# Designing a minibinder against a DUF6881 protein

The target was the DUF6881 domain-containing protein from Nocardia tengchongensis.

Target sequence: MWYLQVTRTSAAGNEPLVTFSELFDDGIEFRKIQRFPDGRIGLAGGSIDTELTWLDEEPVPSIEELSNDSNLQAVRISHTEFQTEWLVAGGW

Starting binder sequence: DLIKKYIQRKIFNNILEQVKKYYDRMARRNKRKGMSKEESLIIIKERLKKILPELQEGYKLSDEDMEEMKKKIEEYMSQ

Co-folded model of the target and the binder:
């Protein structure tokens, strides 16, 4: 498993500004947190799914592929960093 | 200790529900690609062999928890 933070340089109000993802080795999502420009938070995974955020069917692209998009900053994060954001967002 | 066991059981159940959702997502993806139900099940079972160790390691699940999870996932896929 690996953990990913993707930040957009600019986002429309209905686009996520920051996405935190818990991923299997192949990039399939297991849990996800999204922060929107207006401060709304979306959660997906486990027993908590909000209306703003859902798990995708397709794998998340690699960091190399994400880094080719000039509108994105992609950084690998630790399990602890992800878990902190999950709990702060009201996940469990 | 009762509170700790309750929290650990909640964590286990959340992971189990997410693995069931993972199966559903992969089944829909495979069907969209034109696979038969039988072909899709074989492929998903092979992938579960890879992801279950990742979950055990990442969430520090016991061997007993993993055996219970495998049984419940097999039951879910058989429906």
């Amino acid at each position: 498993m690996w953990y990913l933070q993707v930040t957009r340089t600019s986002a429309a109000g209905n686009e996520p500004l920051v996405t935190f993802s818990e991923l299997f080795d192949d990039g399939i999502e297991f849990r996800k947190i999204q922060r929107f420009p207006d401060g709304r938070i979306g959660l997906a995974g486990g027993s908590i799914d909000t209306e703003l955020t859902w798990l995708d069917e397709e794998p998340v692209p690699s960091i190399e592929e994400l880094s080719n998009d000039s509108n994105l900053q992609a950084v690998r994060i630790s399990h602890t960093e992800f878990q902190t954001e999950w709990l702060v967002a009201g996940g469990w | 200790d009762l509170i700790k066991k309750y929290i650990q059981r909640k964590i286990f159940n959340n992971i189990l529900e997410q693995v069931k959702k993972y199966y559903d997502r992969m089944a829909r993806r495979n069907k969209r690609k034109g696979m038969s139900k039988e072909e899709s099940l074989i492929i998903i079972k092979e992938r579960l062999k890879k992801i279950l160790p990742e979950l055990q390691e990442g969430y520090k699940l016991s061997d007993e928890d993993m055996e219970e999870m495998k049984k419940k996932i097999e039951e879910y896929m058989s429906q």

All the structures and binding effects here were predicted by computer, not measured in a laboratory.

## The target's loops

Let's begin with R25→A, in the binder's first helix. The arginine had hydrogen-bonded to the backbone of target E29 and rested against target L55. Predicted affinity was essentially unchanged. Alanine made no lasting contact, but binder R29 leaned onto target E57, perhaps compensating. The parent sequence kept R25.

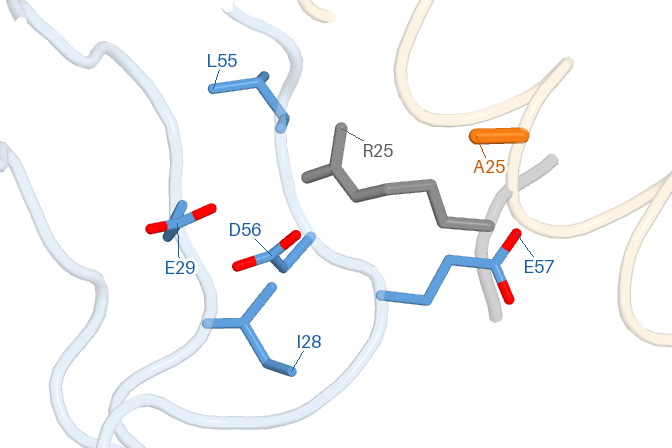
R25→A near target E29, L55 and E57, with the old side chain in gray, the new one in orange and target residues in blue. These views use one predicted model apiece and draw its polar contacts as dashes; a bond that most other predictions lack is treated as absent in the text.

Next came N14→E, replacing a side chain that hydrogen-bonded to the backbone of target W92. Predicted binding was stronger, and this became the parent sequence. Glutamate lay against W92 and hydrogen-bonded to both the backbone and side chain of target S47, so its extra length probably let it engage the two residues together.

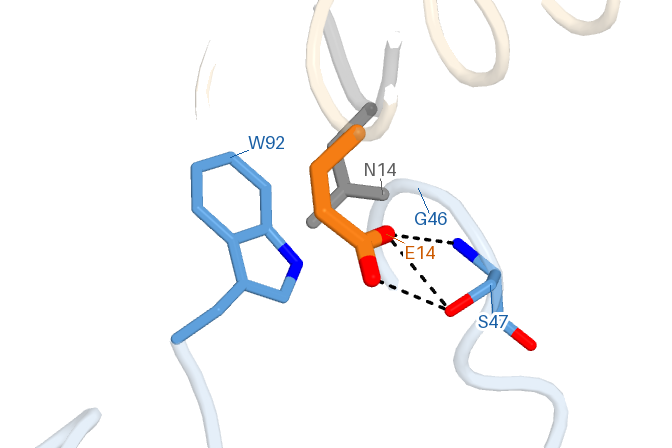
N14→E beside target G46, S47 and W92.

In the second helix, R47→K altered a salt bridge partner of target D26. The mutant was a better predicted binder and was carried forward. Lysine itself had no steady contact, but binder Y22 settled against target F24, and R25 reached target D56 and E57. The benefit may therefore have been indirect.

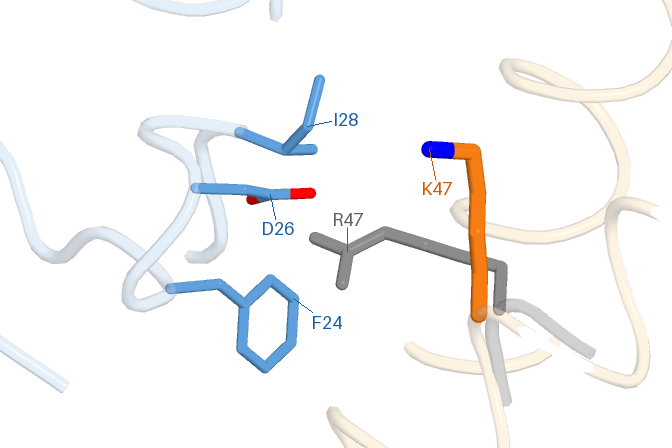
R47→K near target F24, D26 and I28.

What about R32→Y, where the arginine paired with target E57 and E58? Predicted affinity was lower. Tyrosine found no stable partner, which suggested that this acidic loop needed the positive charge.

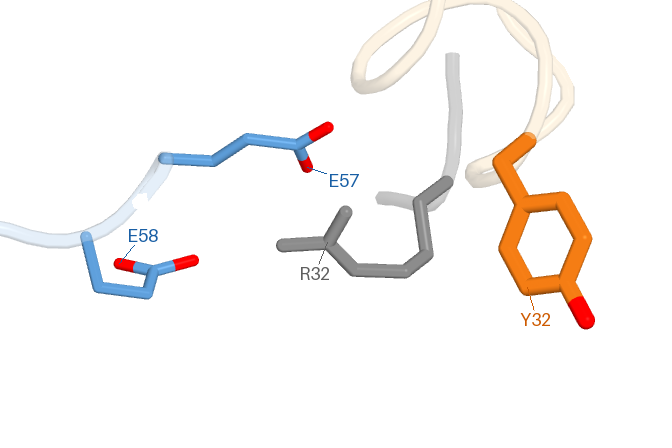
R32→Y opposite target E57 and E58.

E17→K reversed the charge of a residue resting on target G46. Predicted binding was much weaker. Lysine did hydrogen-bond to target S47, but binder Y59 lost its packing against target E22. Positive charge may have been unwelcome here, although the contacts hardly explained so large a drop.

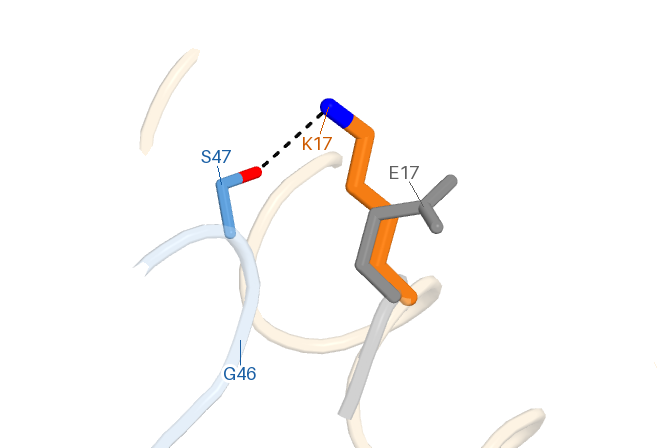
E17→K beside target G46 and S47.

## Around target F24 and G46

Now consider a pair, E17→R and L55→E. Binder E17 had touched target G46, while binder L55 nestled against target M1, F24 and F30. This mutant was a far poorer predicted binder. It could not be placed reliably on the target. Either the positive charge at 17 or an acid against the hydrophobic patch could have been responsible.

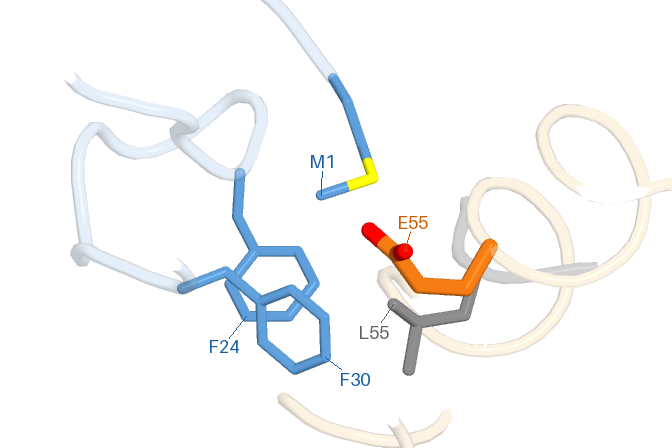
L55→E near target M1, F24 and F30, with the mutant laid onto the parent's pose.

Another mutant combined E14→A with E54→R. Binder E14 had linked target S47 and W92, and E54 had hydrogen-bonded to the backbones of target M1 and D25, despite sitting near D25's negative charge. Predicted affinity was far lower. Again the binding position was uncertain. Both hydrogen-bonding sites may have been disrupted, but their effects could not be separated.

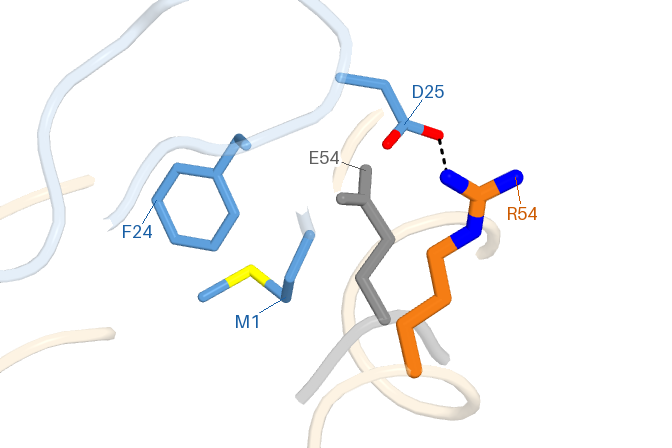
E54→R near target M1, F24 and D25.

E14→Y then changed the link to target S47 and W92 on its own. The substitution was predicted to be very harmful. Tyrosine abandoned both residues, lying on target G46 and hydrogen-bonding to the backbone of G45, while binder E17 and Q18 lost contacts. The ring probably could not fit where glutamate had.

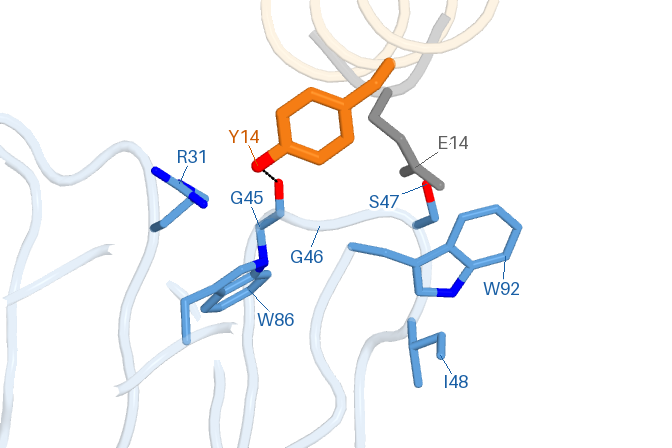
E14→Y among target G45, G46, S47 and W92.

With E54→H, the residue changed was the one holding the backbones of target M1 and D25 and touching F24. Predicted binding was much weaker. Histidine only grazed M1 and D25, and binder L55 slipped off F24. Removing the like charge apparently could not pay for the lost hydrogen bonds.

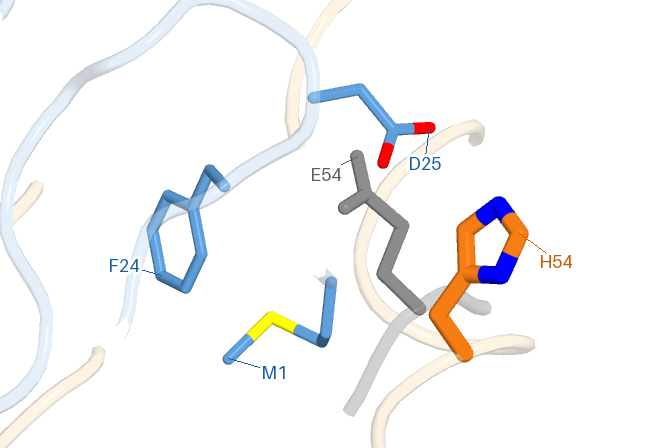
E54→H near target M1, F24 and D25.

I15→A and Q18→M arrived together. Binder I15 had touched target W92, while Q18 lay along target F30, G45 and G46, with hydrogen bonds to the F30 and G46 backbones. Predicted affinity was lower. Alanine lost contact, and methionine packed against target F30, R31 and G46 without hydrogen bonding. Binder E54 also lost its bond to target D25, so either substitution may have shifted the fit.

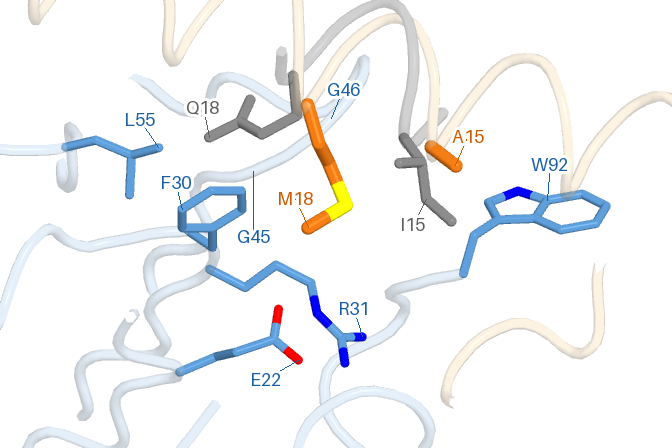
Q18→M and I15→A around target F30, R31, G46 and W92.

## The S47 loop and the target's N-terminus

Back at the glutamate resting on target G46, the substitution was E17→L. It was predicted to be helpful and entered the parent sequence. Leucine covered target G46 and S47, and binder V19 met target F30. Given the lysine result, this spot seemed to prefer a nonpolar surface to either charge.

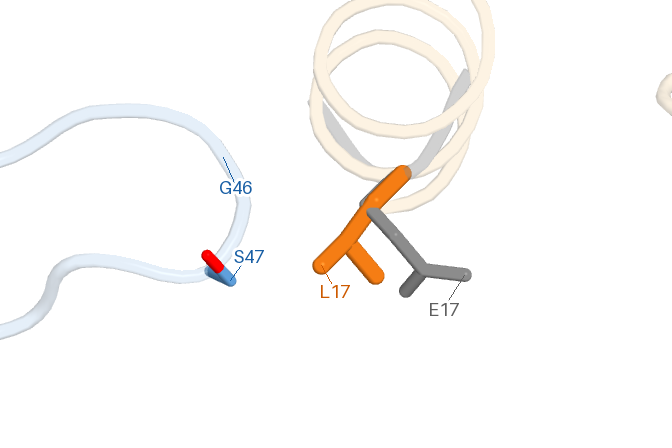
E17→L beside target G46 and S47.

The following mutant carried E14→D and Y22→F. By now binder E14 hydrogen-bonded to both target S47 and W92, and Y22 lay against target F24 and I28. The result was a much poorer predicted binder. Phenylalanine preserved the packing, whereas aspartate kept only a bond to S47. That pointed to the shorter acid, though neither substitution was tested alone.

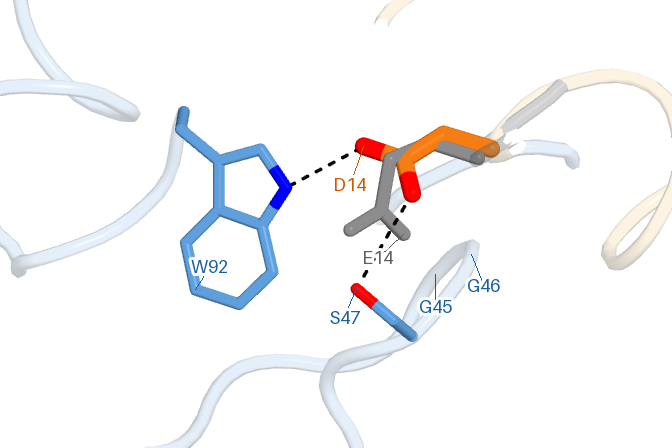
E14→D near target G46, S47 and W92.

Then came Q18→G with E54→Q. Binder Q18 had hydrogen-bonded to the backbones of target F30 and G46, and E54 to those of target M1 and D25. Predicted affinity was higher, and both substitutions were kept. Glutamine at 54 retained the bonds without a negative charge beside D25. Glycine made almost no contact, but binder I15 now reached F30. Reduced repulsion, extra room or both may have helped.

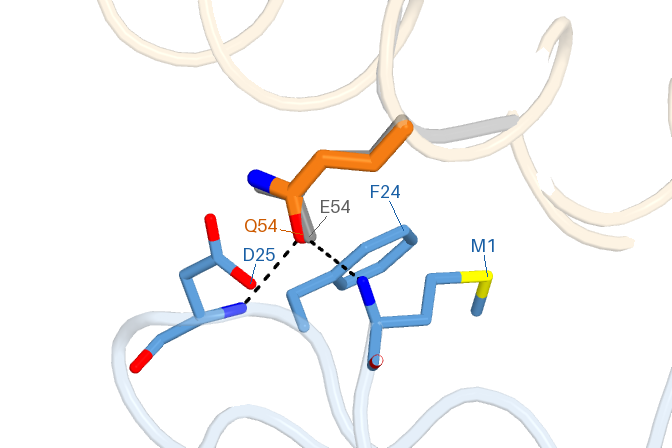
E54→Q near target M1, F24 and D25.

## The aromatic patch and its surroundings

L55→Y enlarged the binder residue that sat against target M1, F24 and F30. Predicted binding was weaker. Tyrosine hydrogen-bonded to target E22 and R31 and packed against F30, R31 and W92, but it left M1 and F24. The new contacts apparently did not make up for leucine's fit.

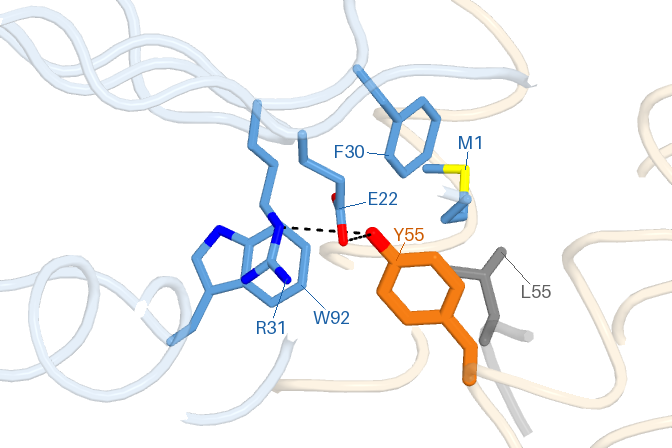
L55→Y among target M1, E22, F30, R31 and W92, with the old binder laid onto the new pose.

E14→S shortened the side chain bonded to target S47 and W92. The substitution was predicted to be harmful. Serine kept the bonds to S47 and still touched W92, but no longer hydrogen-bonded to it, and binder Y59 lost its W92 contact. Glutamate's reach again seemed to matter.

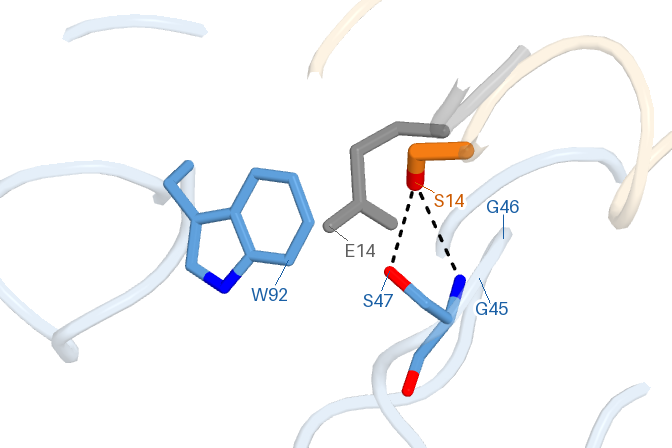
E14→S near target G46, S47 and W92.

R28→Y replaced an arginine that formed a salt bridge with target E57. This was predicted to be harmless, though it brought no clear gain, and the parent sequence stayed. Tyrosine and binder R29 both packed against E57, perhaps offsetting the lost charge pair.

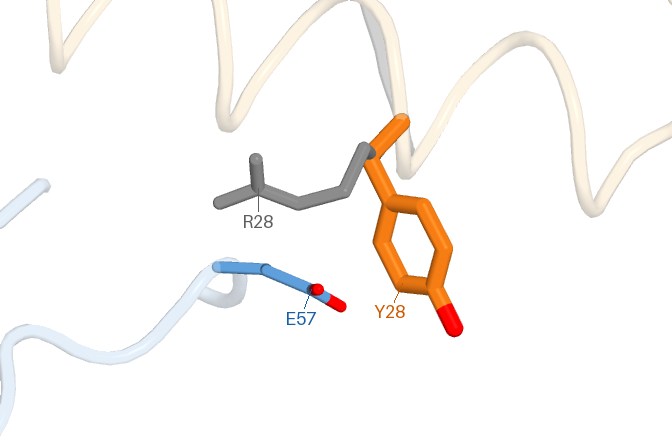
R28→Y beside target E57.

With L55→D, we return to the binder leucine against target M1, F24 and F30. Predicted affinity was far lower. Aspartate held no steady contact, and neighboring binder Q54 lost its hold on M1 and F24. A short, charged side chain was probably a poor match for this greasy surface.

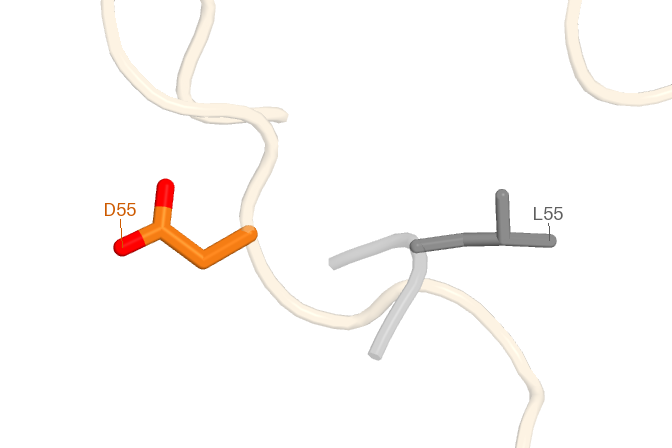
L55→D, with the old binder laid onto the new pose and no target residue close enough to be drawn.

## What the predictions favored

The best design carried N14→E, E17→L, Q18→G, R47→K and E54→Q. It was a far better predicted binder than the starting sequence, with a confidently modelled interface.

Final binder sequence: DLIKKYIQRKIFNEILLGVKKYYDRMARRNKRKGMSKEESLIIIKEKLKKILPQLQEGYKLSDEDMEEMKKKIEEYMSQ

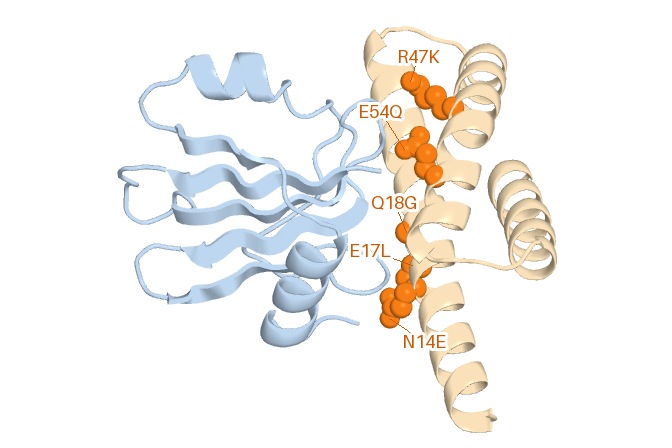
The final complex, with the target in pale blue, the binder in pale orange and the side chains that differ from the start as orange spheres.

So what did this target want? The predictions favored a hydrophobic center, with binder L55 against target M1, F24 and F30, flanked by I15, V19, Y22, I51 and Y59. Around it, they favored glutamate at binder position 14 to span target S47 and W92, and leucine at 17 to cover target G46 and S47. Position 54 seemed to need a side chain that could bond to the backbones of target M1 and D25. Glutamine did so without charge, though its predicted benefit was seen only together with glycine at 18.

Salt bridges mattered unevenly. The predictions favored keeping binder R32 opposite target E57 and E58, tolerated the loss of R25 or R28, and preferred lysine at 47 even without a bridge to target D26. They argued against an acid or a large ring at 55, positive charge at 17, histidine at 54, and shorter or aromatic side chains at 14.